How does a protein grip a surface that is partly greasy and partly charged? The site here, on a macro domain-containing protein from Actinomycetes, mixes small alanines and larger hydrophobic side chains with two acids and an arginine. A binder must cover the nonpolar parts without stranding polar groups away from water.

The target sequence: MVVIEVVRGDITEENVDAVVTAANESLLGGGGVDGAVHRAAGPRLAEAGAAIGPCLPGDAMATPAFDLDPPIRHVIHTVGPVWEGGDQGEAEVLASCYRRSVQVAEELGARSMAFPAIATGVYGYPAD

The starting binder, a nanobody: QVQLQESGGGLVQAGGSLRLSCATSTHSISDYNMAWFRQAPGKEREFVAVLYWNGNVTDYANSVKNRFTISRDNAKNTVYLQMNSLKPEDTAVYYCAARTRHIMITNKDDPKNWGQGTQVTVSS

A model of the two together, with the target as the first chain:
């Protein structure tokens, strides 16, 4: 069972096994939380993303955490929807991001994971 | 669980070549990151090569770079390890390994599914 945190602050400073980043499909890095995670993990994170990607919206993939390790052993990359007015498709894709990220963390044997507050779509709102 | 069956091992003289195969009938290999590991007597299982699920990215242990090539045939649901310029230190049991496409294989603890292994012996 994975202990889940939702973090409003710097997720790269959390003492958890895995951190979730709001990635784009290429897994090569971006702005915001994803930019911060890539900066803290170092350039090998983008190299790993290039090797394992692409990642479709609603899915999640894991790489090593590189310079975040220790204590963070894994980065879980999840890709949210492209918002087109907020029909039922976008909400379902967001729920899938949460579900898939947890499933990947369980598959890794992670005991704990942290979501950035933005990645859940609503502060404290469960995607499950 | 994906079930993996290796074949193609044997005895070969130094400088020779051998091709290992790893097949499955239970799942599509394009949904998996596929890897080869090897274990010499008295040593830990060590990474040899990985082919990521998208088919375009490979990585190799430094000791085998430019001598070994990992590849696959999706139609035959089979991954291969072509081993050229073999050396006595390549003698080992070779294991095919798999992990869901969602998780990288970087070390011996990452795969969830292993074949039974095939012996490769390189004589001097």
């Amino acid at each position: 069972m994975v202990v889940i945190e939702v973090v409003r602050g710097d997720i790269t400073e959390e003492n958890v096994d895995a951190v979730v980043t709001a990635a784009n499909e290429s897994l090569l890095g971006g702005g915001g939380v994803d930019g911060a995670v890539h900066r803290a993990a170092g350039p090998r994170l983008a190299e790993a993303g290039a090797a394992i990607g692409p990642c479709l919206p609603g899915d999640a993939m894991a790489t090593p955490a590189f310079d975040l390790d220790p204590p963070i052993r894994h980065v879980i990359h999840t890709v949210g929807p492209v918002w087109e007015g907020g029909d039922q498709g976008e909400a379902e894709v967001l729920a899938s991001c949460y579900r898939r990220s947890v499933q990947v963390a369980e598959e890794l044997g992670a005991r704990s994971m942290a979501f950035p507050a933005i990645a859940t779509g609503v502060y404290g709102y469960p995607a499950d | 669980q994906v079930q993996l069956q290796e074949s193609g091992g044997g005895l070969v003289q130094a400088g020779g070549s051998l091709r290992l195969s790893c097949a499955t009938s239970t799942h599509s290999i394009s949904d998996y990151n596929m890897a080869w590991f090897r274990q010499a007597p008295g040593k830990e299982r060590e990474f040899v090569a990985v082919l990521y699920w998208n088919g375009n990215v490979t990585d190799y242990a430094n000791s085998v770079k430019n001598r070994f090539t990992i590849s696959r045939d999706n139609a035959k649901n089979t991954v291969y390890l072509q081993m050229n310029s073999l050396k006595p230190e390549d003698t080992a049991v070779y294991y095919c390994a798999a992990r869901t496409r969602h998780i990288m294989i970087t070390n011996k603890d990452d795969p969830k599914n292993w074949g039974q292994g095939t012996q490769v012996t390189v004589s001097s």

Residues are numbered sequentially along each chain, not by an antibody scheme. Every structure and binding outcome here is a computed prediction, and none has been measured.

The nanobody's CDR2 loop meets the target from Ala51 to Pro54, where a helix gives way to a loop. CDR3 reaches the strand around target Met61 and the helix carrying Glu107. Each mutant is built on, and compared with, the best design so far, called the template.

Are histidine in place of binder Tyr52, alanine in place of Arg99 and isoleucine in place of Thr100 neutral for binding?

Result: No, they are predicted to be detrimental. His52 still rests on target Ala51, and Ile100 only grazes Glu107, as threonine does. Ala99 gives up arginine's hydrogen bond to the Glu107 backbone. Binder Lys112 picks up such a bond and Thr106 meets target Pro64, apparently without compensating.

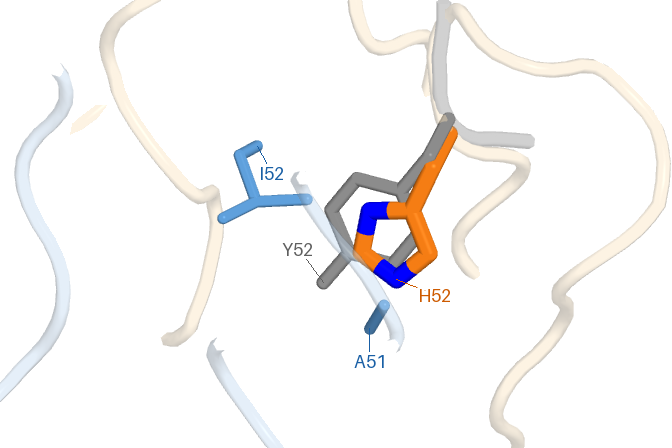
Histidine in place of binder Tyr52 near target Ala51 and Ile52, with the old side chain gray, the new one orange and the target's residues blue. Each close-up shows one of several predicted models, with close polar atoms joined by dashes; the text counts only contacts that most of the models share.

Are tyrosine in place of binder Arg99 and isoleucine in place of Met104 expected to enhance or reduce affinity?

Result: They are expected to reduce it sharply, and no reliable bound structure emerges. In the template, Met104 nestles against target Ala48, Ile52 and Thr63. A shorter, branched isoleucine may fit poorly there, but Tyr99 could equally be responsible.

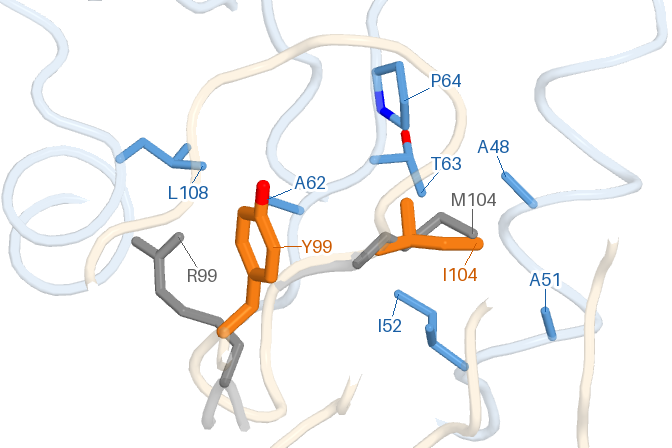
Isoleucine in place of binder Met104 and tyrosine in place of Arg99, with target Ala48, Ile52, Thr63 and Leu108.

Would glycine in place of binder His102 and asparagine in place of Ile103 make the nanobody bind any differently?

Result: Yes, far more weakly in the prediction, with no trustworthy pose. The template's His102 hydrogen-bonds to target Asp59 and Arg100, lies against Met61 and pairs backbones with Ala62, while Ile103 covers Glu107 and Leu108. Removing the ring and making its neighbor polar probably undermines this whole patch.

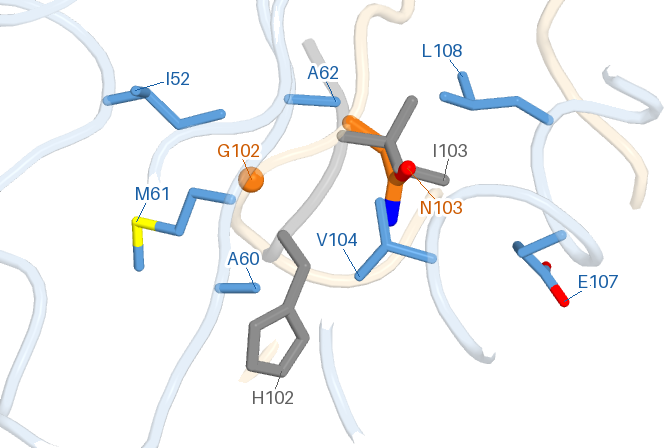
Glycine in place of binder His102 and asparagine in place of Ile103, overlaid on the template's pose near target Met61, Ala62, Glu107 and Leu108.

What word sums up arginine in place of binder Tyr52, tyrosine in place of Arg99 and threonine in place of Ile103?

Result: Decline, predicted to be steep, with the pose uncertain. Side chains that cover target Ala51 and Leu108 become charged or polar, a plausible cost, though Tyr99 again clouds the explanation.

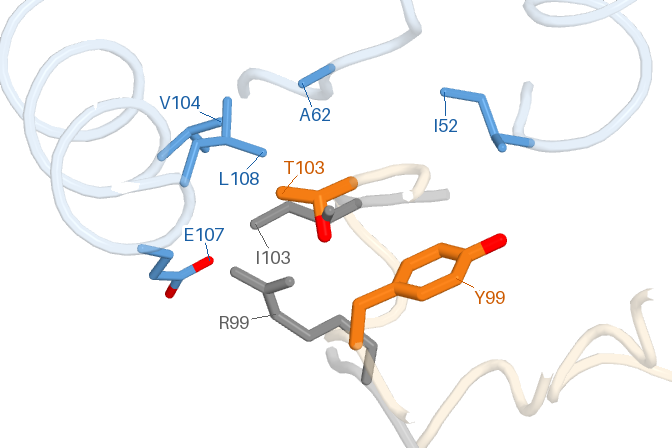
Threonine in place of binder Ile103 and tyrosine in place of Arg99, near target Val104, Glu107 and Leu108.

Is phenylalanine in place of binder Tyr52 a neutral change?

Result: No, it is modelled as detrimental. Both rings sit against target Ala51, so the contacts offer no explanation. Only the hydroxyl is missing, which suggests it contributes something, perhaps to the loop's shape.

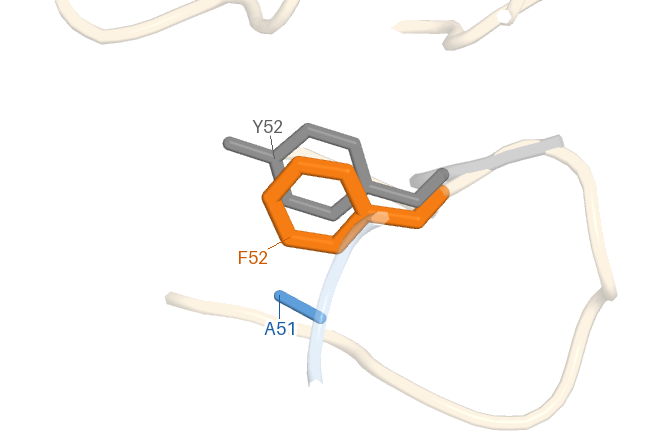
Phenylalanine in place of binder Tyr52, beside target Ala51.

Should leucine in place of binder Val57 and tyrosine in place of Arg99 raise or lower affinity?

Result: They are expected to lower it greatly, leaving the pose unresolved. Leucine adds bulk where valine touches target Ala51. Tyr99 has now accompanied three unresolved poses, making it suspect, although it never appears alone.

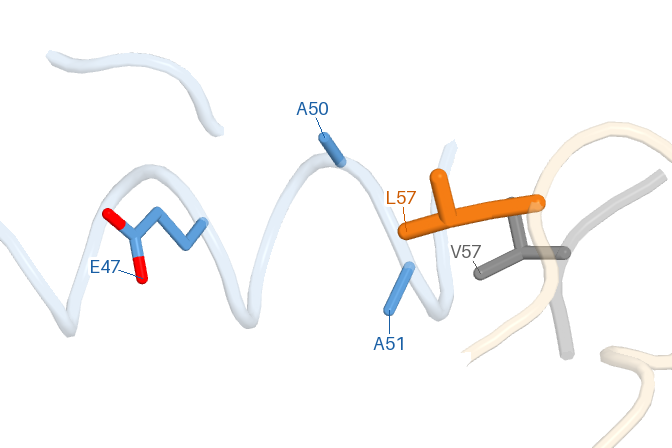
Leucine in place of binder Val57, near target Glu47, Ala50 and Ala51.

Would leucine in place of binder Ile103 change how the nanobody binds?

Result: Yes, it is predicted to bind more strongly, and this mutant becomes the template. Leucine covers the same target residues, Glu107 and Leu108, but branches farther from the backbone, which may fit the helix better. The gain comes even though binder Arg99 loses its hydrogen bond to Glu107.

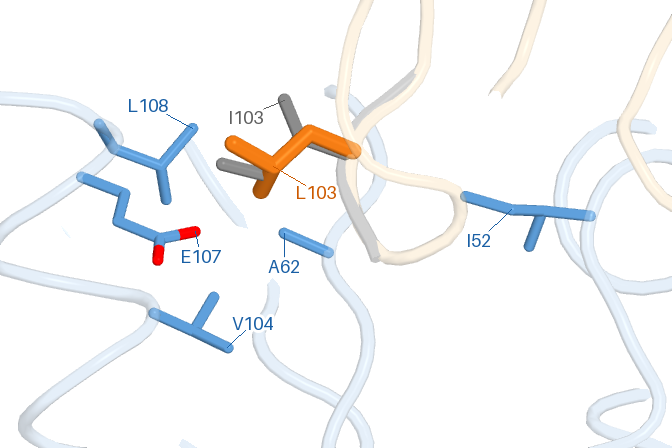
Leucine in place of binder Ile103, near target Val104, Glu107 and Leu108.

What follows from proline in place of binder Trp53, leucine in place of Val57 and glycine in place of Arg99?

Result: Decline, and a large one by prediction. Proline loses tryptophan's hydrogen bond to the target Ile52 backbone and its packing with Pro54 and Met61. Leu57 still touches Ala51, while Gly99 has no lasting contact. Binder His102 trades target Asp59 and Arg100 for Glu107, and Arg101 loses its salt bridge to Asp59. Proline may distort CDR2, but no single cause is isolated.

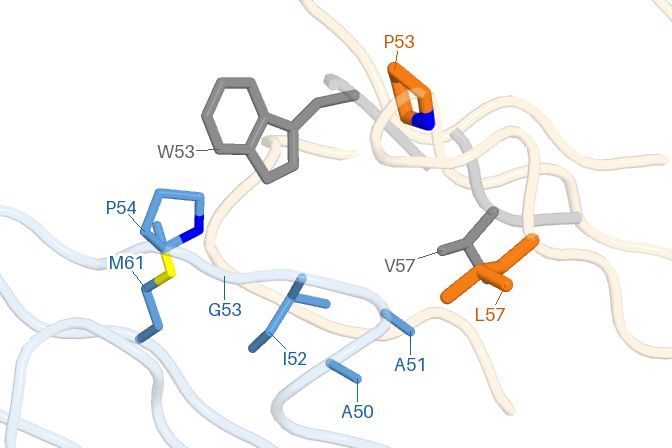
Proline in place of binder Trp53 and leucine in place of Val57, near target Ala51, Ile52, Pro54 and Met61.

Are leucine in place of binder Thr100 and serine in place of Thr106 neutral?

Result: Yes, they are computed to be about neutral. Old and new side chains merely brush target Glu107 and Pro64, respectively. The same His102 switch and Arg101 loss occur here, so those shifts alone need not be costly.

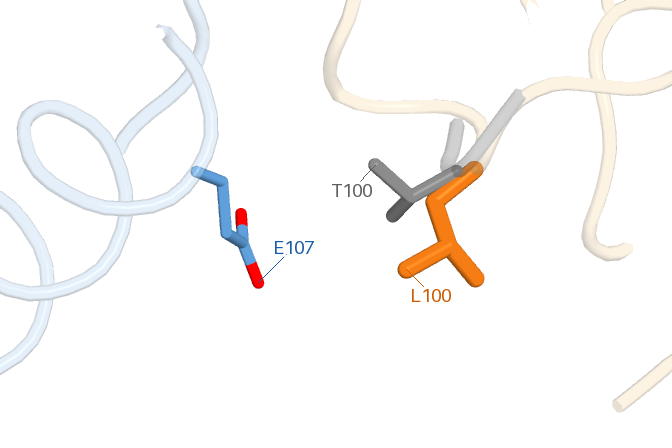
Leucine in place of binder Thr100, beside target Glu107.

Are aspartate in place of binder Asn54, leucine in place of Val57 and isoleucine in place of Leu103 expected to strengthen or weaken binding?

Result: They are expected to weaken it severely, with no dependable pose. The template's Asn54 hydrogen-bonds to the target Gly53 backbone, and aspartate lacks its amide donor. Ile103 undoes the earlier gain, but the starting design docks with it, so the CDR2 mutations probably contribute.

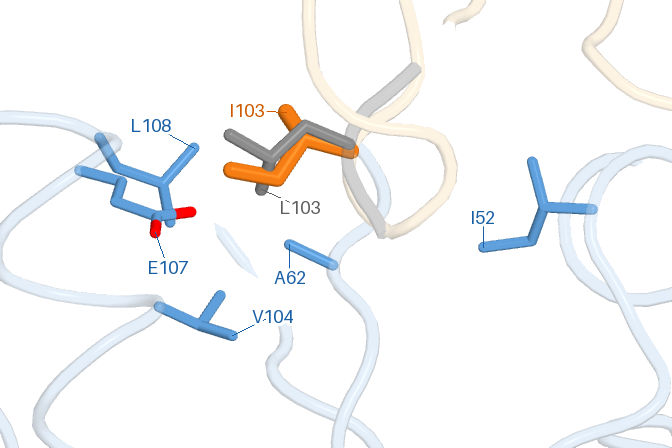
Isoleucine in place of binder Leu103, near target Val104, Glu107 and Leu108.

Would serine in place of binder Tyr52, glycine in place of Asn54 and phenylalanine in place of Leu103 alter binding?

Result: Yes, the mutant is predicted to bind much more weakly. Ser52 hardly reaches target Ala51, and Gly54 loses the bond to Gly53. Phe103 adds target Ala62 and Val104 to leucine's contacts, but either the ring crowds the site or the CDR2 losses outweigh it.

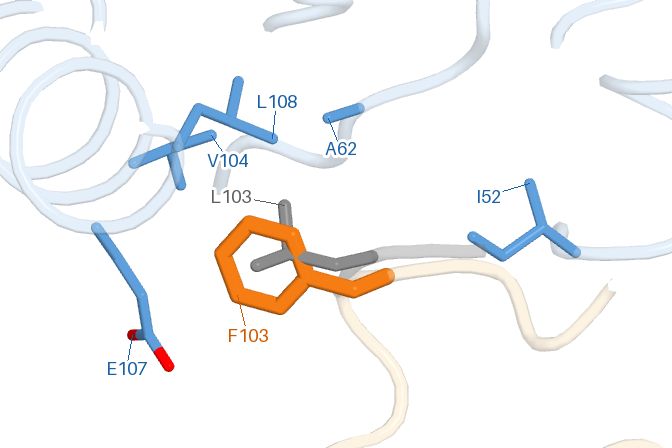
Phenylalanine in place of binder Leu103, near target Ala62, Val104, Glu107 and Leu108.

Which word describes the effect of methionine in place of binder Trp53?

Result: None, as far as the prediction can tell. Methionine keeps none of tryptophan's steady contacts with target Ile52, Pro54 and Met61. However, binder Asn54 shifts its hydrogen bond to the Pro54 backbone, and binder Gly55 pairs backbones with target Gly53, which may compensate.

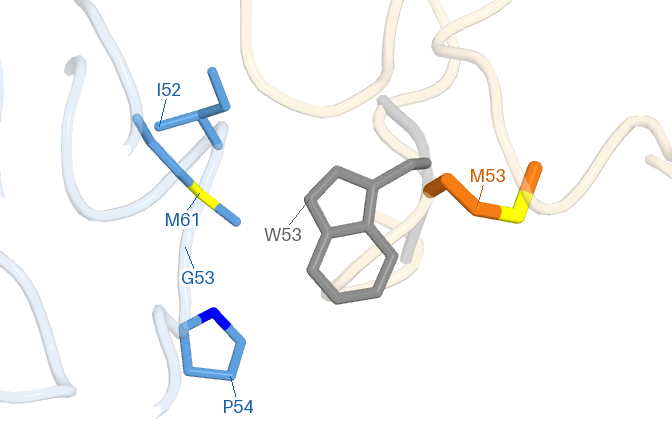
Methionine in place of binder Trp53, near target Ile52, Gly53, Pro54 and Met61.

Are arginine in place of binder Asn56 and serine in place of Val57 neutral?

Result: No, they are predicted to be beneficial, and both enter the template. Serine keeps valine's contact with target Ala51 and adds a hydrogen bond to its backbone. Position 56 goes from no steady contact to skimming Pro54. Serine looks the likelier contributor, though the pair is never separated.

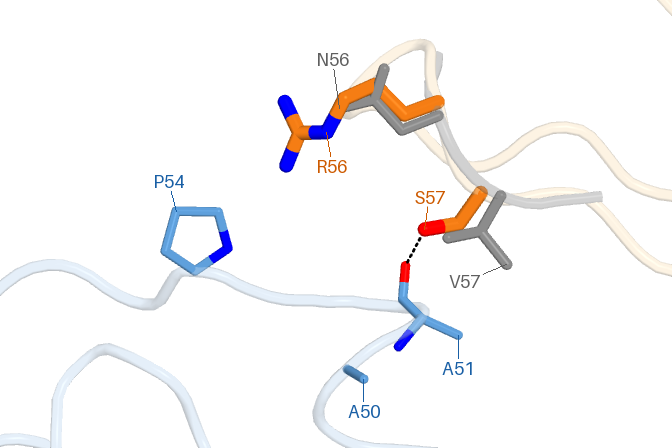
Serine in place of binder Val57 and arginine in place of Asn56, near target Ala50, Ala51 and Pro54.

Is serine in place of binder Thr100 expected to enhance or reduce affinity?

Result: It is expected to do neither. Both residues scarcely meet target Glu107, so the missing methyl group probably has little to do.

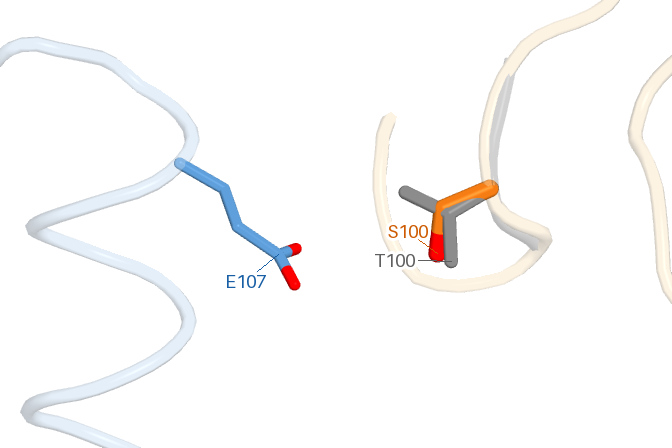
Serine in place of binder Thr100, beside target Glu107.

Would leucine in place of binder Ile29, threonine in place of Ser30 and leucine in place of Thr106 make any difference?

Result: Yes, binding is predicted to be stronger, and all three join the template. Leu106 settles against target Pro64, a nonpolar ring that threonine does not steadily reach. Binder Trp53 adds contact with target Gly53, while Arg101 loses its salt bridge to Asp59. Positions 29 and 30, in CDR1, have no lasting target contact before or after, but could help indirectly.

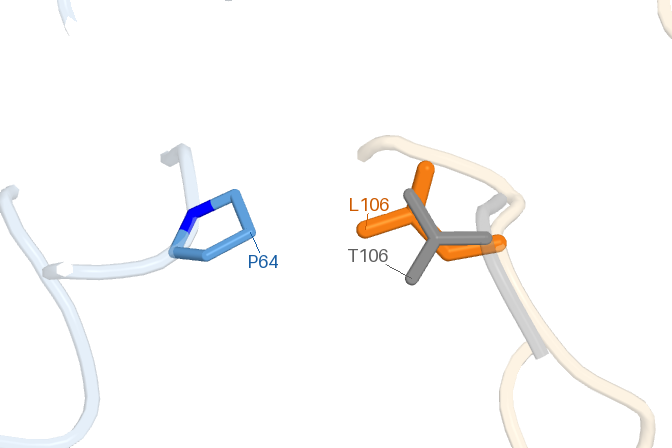
Leucine in place of binder Thr106, beside target Pro64.

What verdict fits lysine in place of binder Tyr52, proline in place of Arg56 and phenylalanine in place of Ser57?

Result: Decline, predicted to be severe, with no credible pose. The mutations remove both the ring and the hydroxyl that meet target Ala51, and proline constrains the loop between them. Any of these could matter.

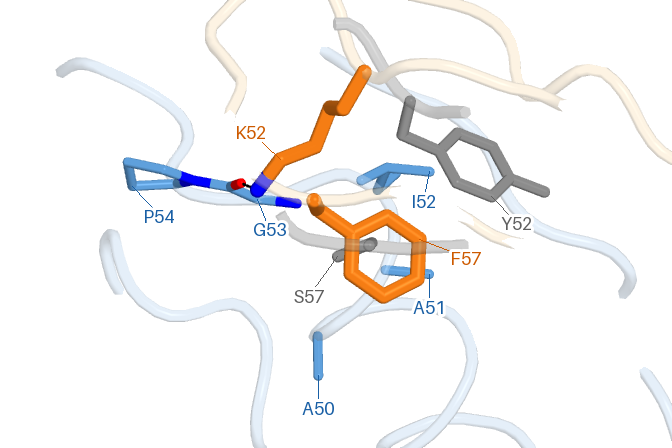
Lysine in place of binder Tyr52 and phenylalanine in place of Ser57, near target Ala50, Ala51 and Pro54.

The best design carries Leu29, Thr30, Arg56, Ser57, Leu103 and Leu106. It is predicted to bind far better than the starting nanobody, with a confidently modelled interface.

Its sequence: QVQLQESGGGLVQAGGSLRLSCATSTHSLTDYNMAWFRQAPGKEREFVAVLYWNGRSTDYANSVKNRFTISRDNAKNTVYLQMNSLKPEDTAVYYCAARTRHLMILNKDDPKNWGQGTQVTVSS

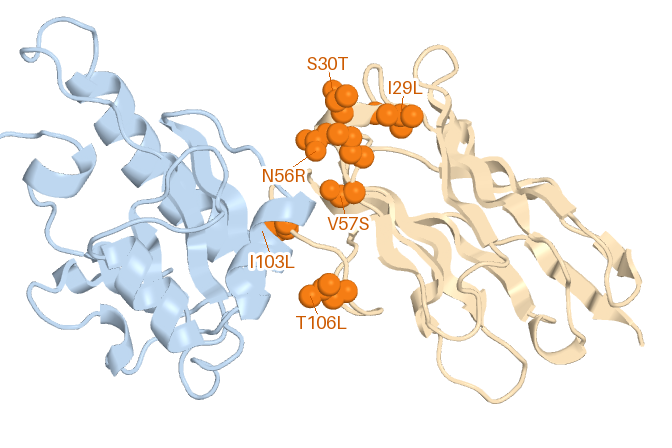
The final complex, with the target pale blue, the binder pale orange and the side chains that differ from the start as orange spheres.

So what does this target want? In CDR3, the predictions favor leucine at 103 against the target's Glu107 and Leu108, the only gain traced to a single mutation. Around it, His102 bonds to the target's Asp59, Arg100 and Ala62 backbone, Met104 packs against Ala48, Ile52 and Thr63, and Leu106 covers Pro64. Binder Lys112 adds a salt bridge to Glu107.

In CDR2, they favor tyrosine at 52 against target Ala51, with Asn54 and a small, polar Ser57 hydrogen-bonding to the target backbone. Trp53 touches several target residues, yet methionine does about as well. Binder position 100 also tolerates change.

The predictions argue against phenylalanine at 52. They also disfavor tyrosine at 99, bulky residues at 57, prolines in CDR2, polar residues at 103 and replacing Asn54, His102 or Met104, though these warnings all come from combined mutations.